# Tuning a nanobody against an XRE family regulator

The target is an XRE family transcriptional regulator from Allomeiothermus silvanus, possibly just one domain of it.

Target sequence: MYTMAASAGQIEYHFGKFLRHIREKYKFTQEDVARIIDKSTAYVSNAENGKLGADKIAAIIEAFIDHFLS

Starting nanobody, numbered sequentially along the chain: EVQLVESGGGLVQPGGSLRLSCAASGSIDNVLRMAWYRQAPGKGRELVAGIDSDGRLKYADSVKGRFTISRDNAKNTLYLQMNSLRPEDTAVYYCAFVKLDPEEVLFEPYWGQGTLVTVSS

Every structure and binding outcome here is a computed prediction, with no experimental measurement behind it.

## 1. What does I28T + D29S + D54G + R56G do to the starting design?

Result: The variant ranks better and becomes the template, the design on which further replacements are made.

These CDR1 and CDR2 positions have no lasting hold on the target before or after, although 54 grazes target A58. The shifts come elsewhere. Binder L32 moves from target I65 to I61, P109 takes over from Y37 against target L69, and the V105 backbone gains a hydrogen bond to target Y26. Binder D52 also moves clear of the similarly charged target E62. The loops may be settling more comfortably, but no single replacement can take the credit.

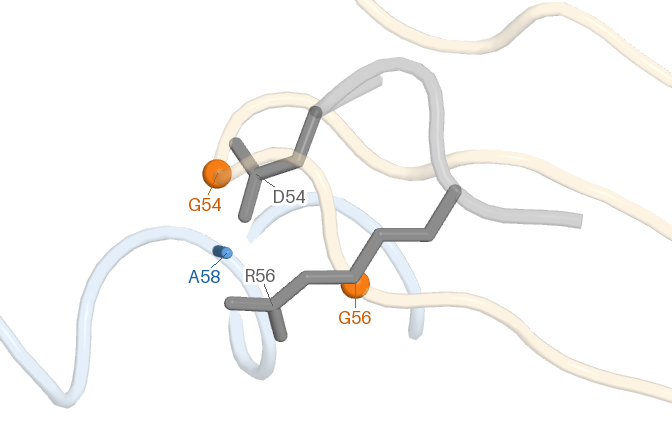
D54G and R56G near target A58, with old side chains in gray, new ones in orange and target residues in blue. Throughout, dashed lines are the polar contacts of just the one model drawn; the text counts only contacts that most of the models share.

## 2. How does the template respond to G54P + V105L?

Result: Computed binding goes up, and both replacements are carried forward.

In CDR2, proline rests against target A58 and I61, where glycine only brushed A58. In CDR3, leucine keeps valine's contacts with target F18, H21 and I22 but loses the backbone hydrogen bond to Y26. Binder L32 returns to target I65 and Y37 to L69. Added nonpolar contact plausibly outweighs two apparent costs: binder R33 loses its salt bridge to target E62, and D52 is near that negative charge again.

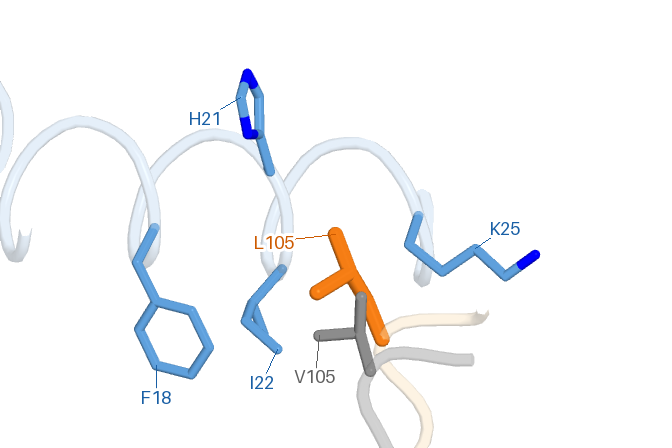
V105L beside target F18, H21, I22 and K25.

## 3. What happens with R33N + K58R + A96V + L105M?

Result: This variant ranks far worse than the template.

No reliable pose emerges, so only the old contacts offer clues. In CDR1, binder R33 lies along target I65 and forms a salt bridge with D66, which short, neutral asparagine cannot reproduce. That is a plausible cause, though the replacements at binder K58 (paired with target E62), A96 (grazing L69) and L105 could all contribute.

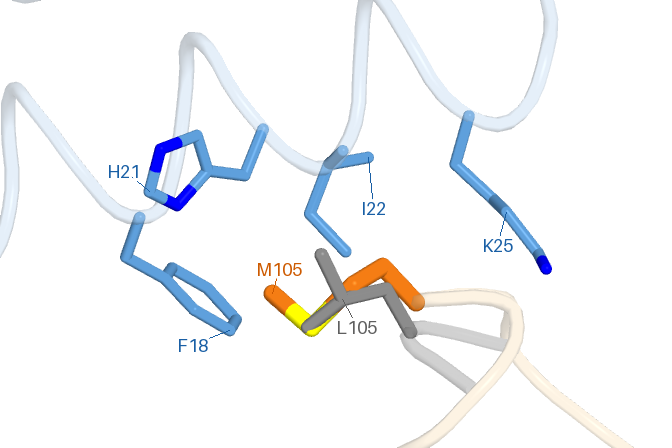
L105M laid onto the template's pose, near target F18, H21, I22 and K25.

## 4. Does L100V + L106W in CDR3 change the ranking?

Result: The predicted effect is strongly negative.

In the template, binder L100 leans on target F18, and L106 on K25 and Y26. Valine may fall short of its partner, while tryptophan may crowd the loop. With the variant's placement uncertain, both ideas remain guesses.

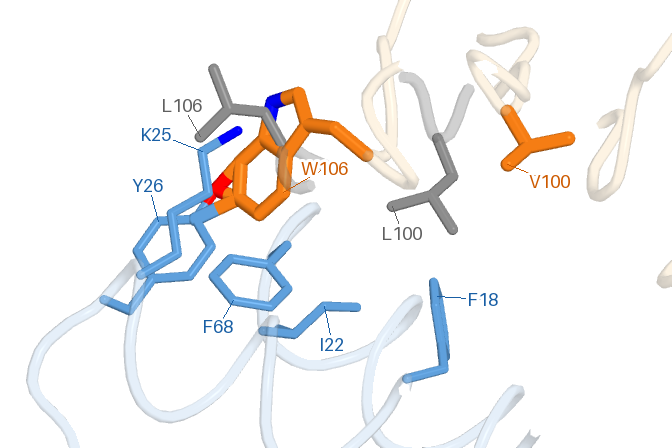
L106W and L100V with target F18, I22, K25, Y26 and F68.

## 5. What is the effect of L32K + R33E + P54V + K58D?

Result: Computed binding drops sharply, and the complex has no dependable model.

Binder R33 and K58 pair with target D66 and E62, respectively. Making both acidic would turn attraction into repulsion. Lysine at binder 32 also puts a charge where leucine meets nonpolar target I65. These seem likelier causes than the valine at 54, which stays nonpolar.

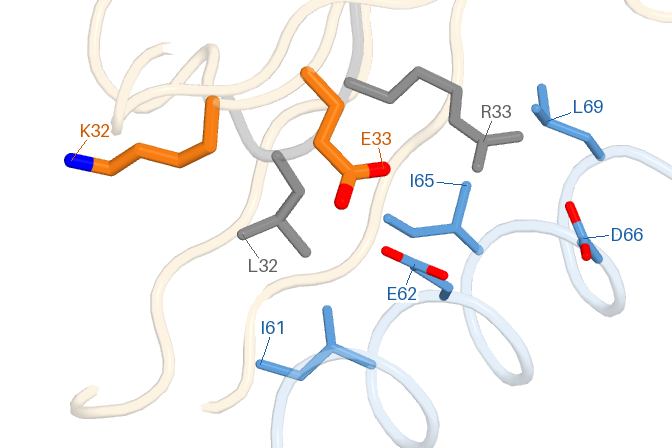
R33E and L32K superimposed on the template's pose, near target I61, E62, I65, D66 and L69.

## 6. Where does L32H + R33Y + D52L + K58E rank?

Result: It ranks far worse than the template.

Leucine at binder 52 would end the like-charge encounter with target E62, but glutamate at 58 would create another in place of a salt bridge. Tyrosine at 33 gives up the charge pairing with target D66, and histidine at 32 offers I65 a more polar partner. No clear pose is found, and any benefit of D52L stays hidden.

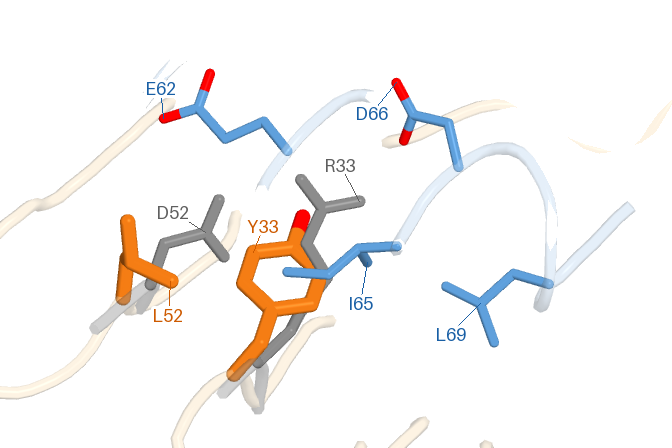
R33Y and D52L placed in the template's pose, near target E62, I65, D66 and L69.

## 7. What comes of R33L + V98P + L105F?

Result: The predicted effect is negative and large, with no trustworthy pose.

All the new side chains are nonpolar, but that alone does not make a fit. Leucine at binder 33 cannot pair with target D66. Proline may distort the backbone at the base of CDR3, where V98 meets target I65 and L69, and phenylalanine at 105 may be too bulky beside F18, H21 and I22.

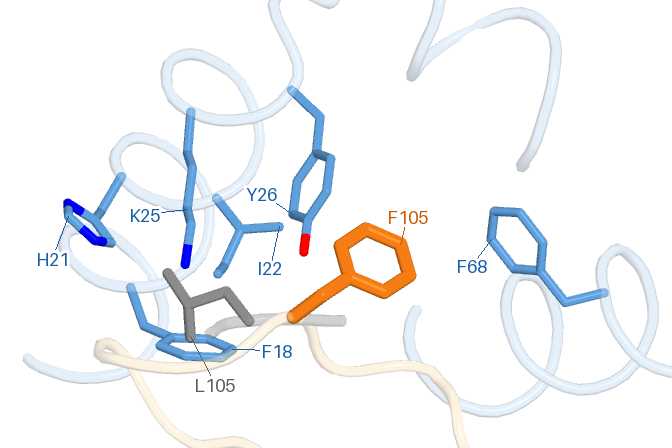
L105F among target F18, H21, I22, K25, Y26 and F68.

## 8. How does D52E + F107R compare with the template?

Result: Computed binding goes down steeply.

In the template's CDR3, F107 nestles among target I22, Y26, F64 and F68, and its backbone hydrogen-bonds to Y26. Arginine would push a charge into that largely hydrophobic cluster, a likely reason the variant finds no convincing pose. Glutamate at binder 52, meanwhile, retains a negative charge that could clash with target E62.

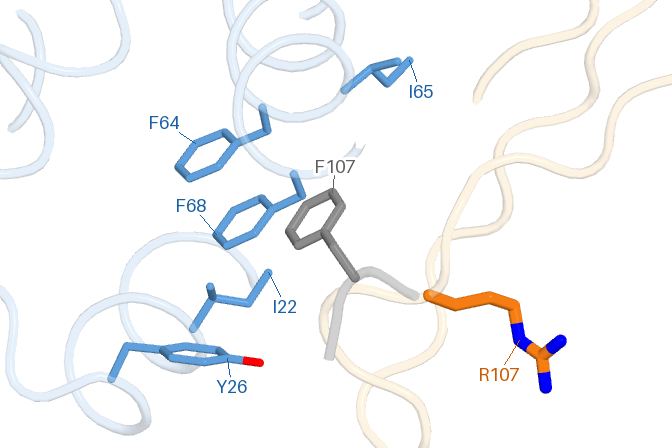
F107R with target I22, Y26, F64, I65 and F68.

## 9. What does L105P + F107N do in CDR3?

Result: The variant ranks far worse, and its position on the target is unresolved.

Asparagine is uncharged, but it is too small and polar to stand in for the ring of binder F107. Proline at 105 restricts the backbone and has less reach toward target F18, H21 and I22. Together they probably strip away much of the loop's hydrophobic grip.

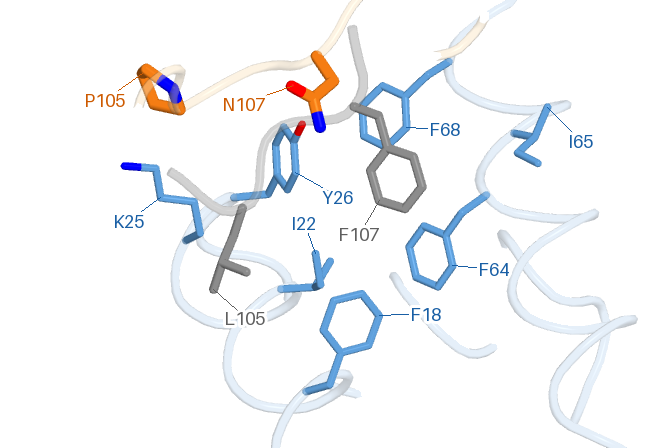
F107N and L105P mapped onto the template's pose, near target F18, I22, K25, Y26, F64, I65 and F68.

## 10. Which way does K58R + A96L + E104Q move the prediction?

Result: Computed binding falls a long way.

Glutamine at binder 104 gives up the CDR3 salt bridge to target K25. Arginine at 58 keeps the charge that suits target E62, though in a different shape, and leucine adds bulk where binder A96 only skims target L69. There is no reliable model to tell these effects apart.

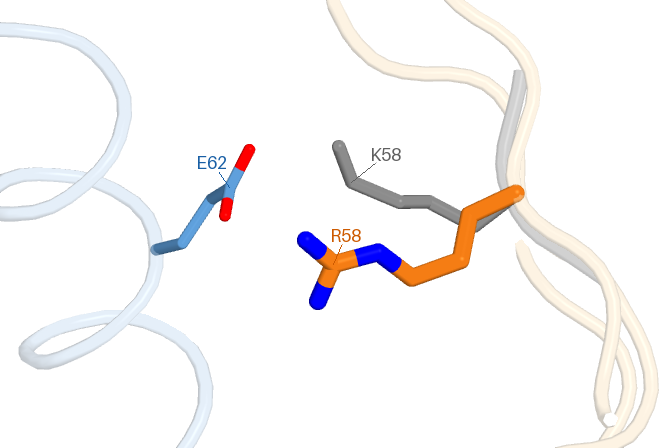
K58R overlaid on the template's pose beside target E62.

## 11. What follows from L32V + P54I + G55A + L105I?

Result: This combination ranks far worse.

It does yield a pose, and a familiar one. Binder V32 still meets target I65, I54 meets A58 and I61, and I105 meets F18, H21 and I22. Binder A55 now rests on target E62, which glycine only grazed, and F107 adds contact with I65. The contacts do not explain the drop.

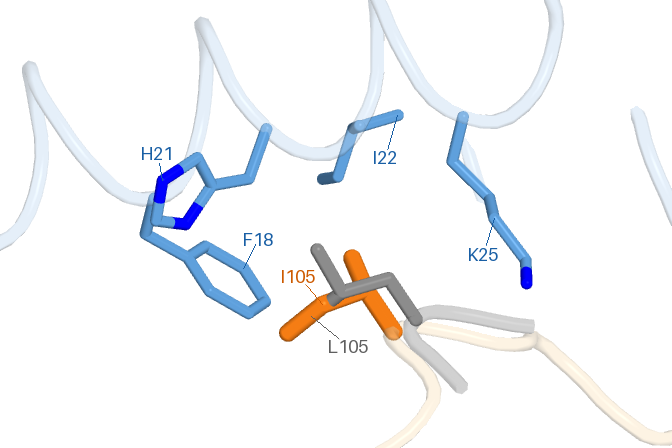
L105I next to target F18, H21, I22 and K25.

## 12. How does P54F + L100Y + L106S + P109V fare?

Result: The predicted effect is heavily negative, and no pose stands out.

Large rings replace binder P54, against target A58 and I61, and L100, against F18, and may not fit. Serine at 106 offers little surface to target K25 and Y26. Valine at 109 removes a CDR3 proline that touches target F68 and L69 and may help shape the loop.

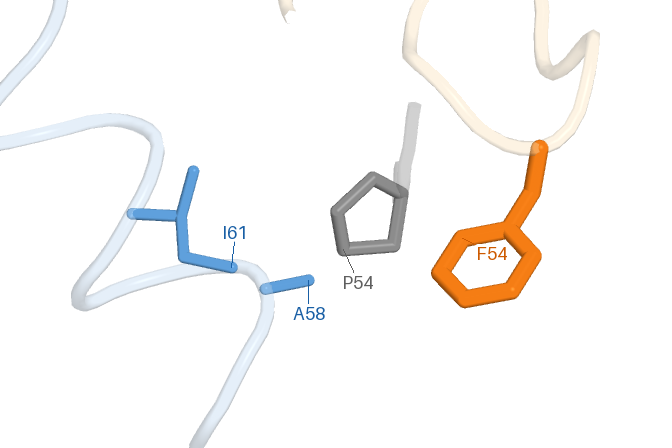
P54F set into the template's pose by target A58 and I61.

## 13. What difference does P54M + A96M make?

Result: Computed binding is essentially unchanged, so the template stays.

Methionine at binder 54 keeps target A58 but lets go of I61, and at 96 it makes no lasting contact. Binder L32 shifts from target I65 to I61, and Y37 leaves L69. Binder R33 regains its salt bridge to target E62, while D52 moves away from that charge to touch A58. The gains and losses appear to cancel, suggesting some freedom at both replaced positions.

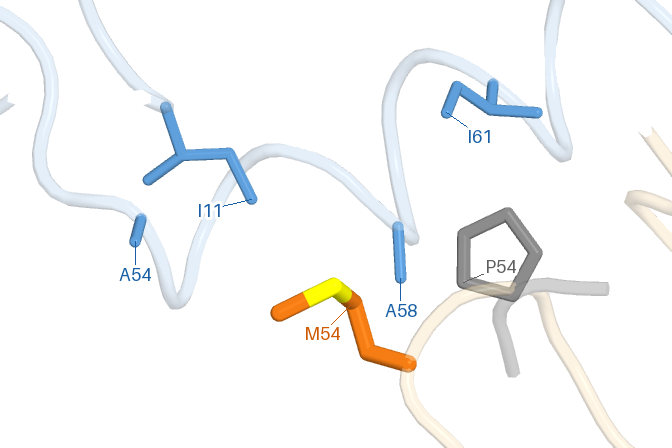
P54M with target I11, A54, A58 and I61.

## 14. What does V98L + L105V + L106S + F107Y do to the ranking?

Result: The variant ranks far worse and lacks a credible pose.

Valine already served at binder 105 in the starting design, so suspicion falls elsewhere in CDR3. Tyrosine at 107 would bring a hydroxyl into the cluster around target F64 and F68, and serine at 106 would put a small polar group by K25 and Y26. The part played by leucine at 98 cannot be separated out.

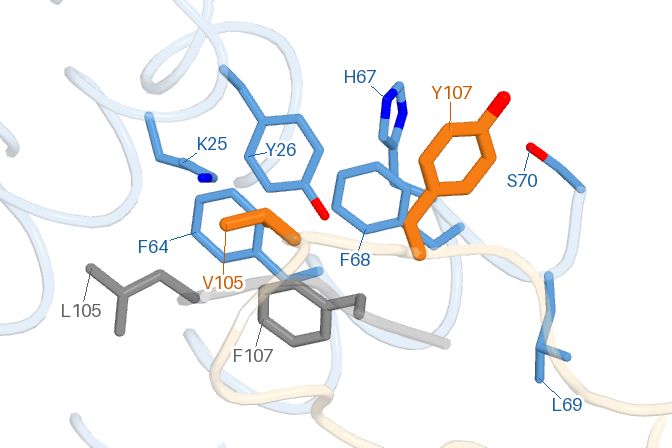
F107Y and L105V laid onto the template's pose, near target K25, Y26, F64, H67, F68, L69 and S70.

## 15. How does the prediction respond to L32M + A96Y + E104Q + L106R?

Result: Computed binding goes down markedly.

Binder E104 loses its charge while 106 becomes positive, so this stretch of CDR3 could repel target K25 instead of attracting it. Tyrosine at 96 may also crowd target L69, whereas methionine at 32 is a milder change beside I65. The pose is too uncertain to check any of this.

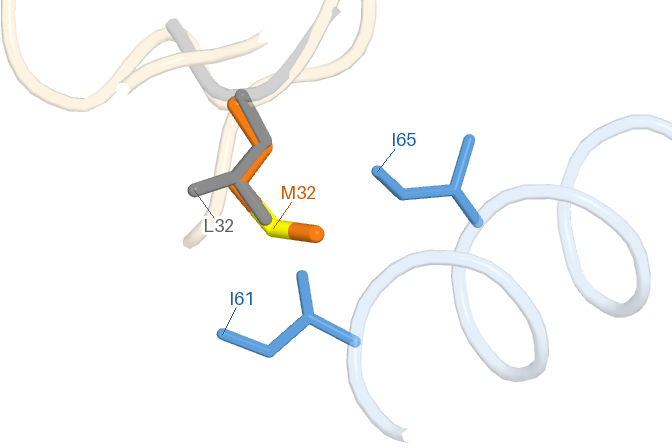
L32M superimposed on the template's pose, near target I61 and I65.

## 16. What is the outcome of S29D + V98L + L106V?

Result: The predicted effect is positive, and this variant becomes the template.

Leucine at binder 98 keeps valine's contacts with target I65 and L69 and reaches F68 too. Binder R33 gains contact with target L69, while P109 loses F68. Valine at 106 only brushes target K25 and Y26, and position 29, back to its original aspartate, stays clear of the target.

Fuller packing at 98 is the likeliest explanation, though it is not tested alone. The same leucine appears in variant 14, which points to that variant's other replacements as the trouble.

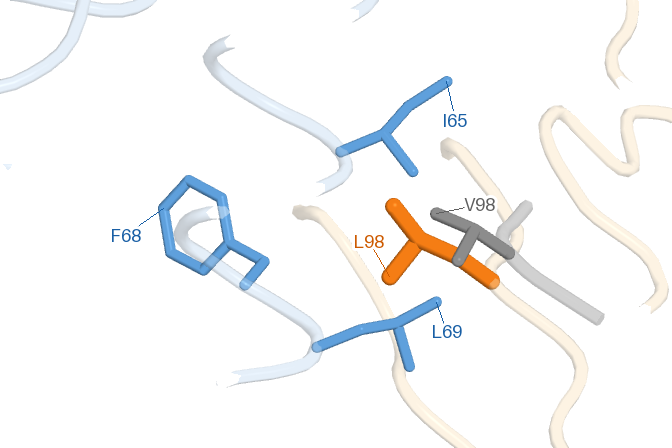
V98L against target I65, F68 and L69.

## 17. What happens when the template takes L98R + L100I + L105M + F107Y?

Result: The variant ranks far worse, with no well-defined pose.

Arginine at binder 98 would set a charge against nonpolar target I65, F68 and L69, and tyrosine again adds a hydroxyl at 107. Either could be costly. The replacements at 100 and 105 stay hydrophobic but reshape the surface offered to target F18 and its neighbors.

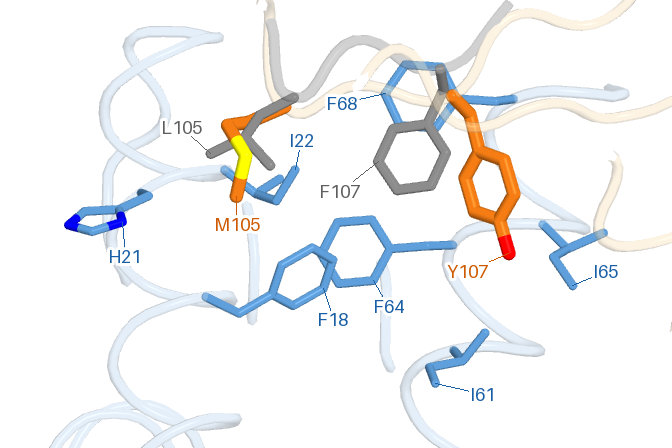
L105M and F107Y overlaid on the template's pose, near target F18, H21, I22, I61, F64, I65 and F68.

## What this target wants from a binder

Variant 16 is the best design overall. It ranks far better than the start, and its interface is predicted with confidence. Its net replacements are I28T + D54P + R56G + V98L + V105L + L106V.

Final sequence: EVQLVESGGGLVQPGGSLRLSCAASGSTDNVLRMAWYRQAPGKGRELVAGIDSPGGLKYADSVKGRFTISRDNAKNTLYLQMNSLRPEDTAVYYCAFLKLDPEELVFEPYWGQGTLVTVSS

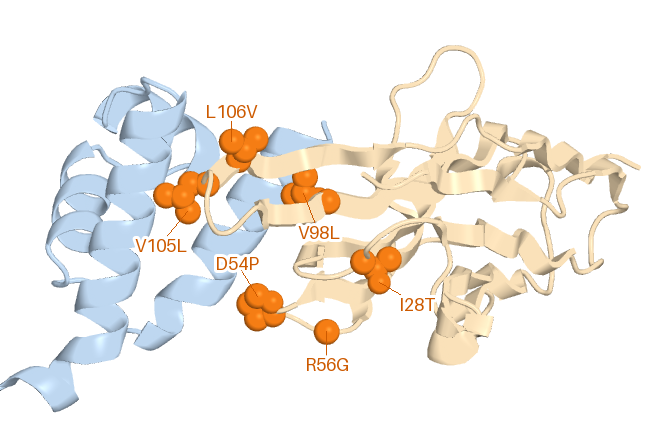
The final complex, with the target in pale blue, the binder in pale orange and side chains that differ from the start as orange spheres.

The predictions favor hydrophobic cover for the target's helices, much of it from CDR3. Phenylalanine at binder 107 sits among target I22, Y26, F64 and F68. Leucines suit binder 98 (against target I65, F68 and L69), 100 (against F18) and 105 (against F18, H21 and I22). Binder L32 adds contact with target I65, framework Y37 and W111 cover L69, and proline or methionine at 54 meets A58. Close packing at binder 106 appears dispensable.

Around this core, the predictions favor complementary charges: binder R33 with target D66, K58 with E62, and E104 with K25.

They disfavor variants that remove or reverse those charges, put polar groups at binder 98 or 107, or add large rings at 54, 96, 100, 105 or 106. Because replacements always come in groups, these warnings apply more firmly to the combinations than to any one residue. Even modest nonpolar swaps can rank far worse together, so the predictions seem to reward exact shape as well as matching chemistry.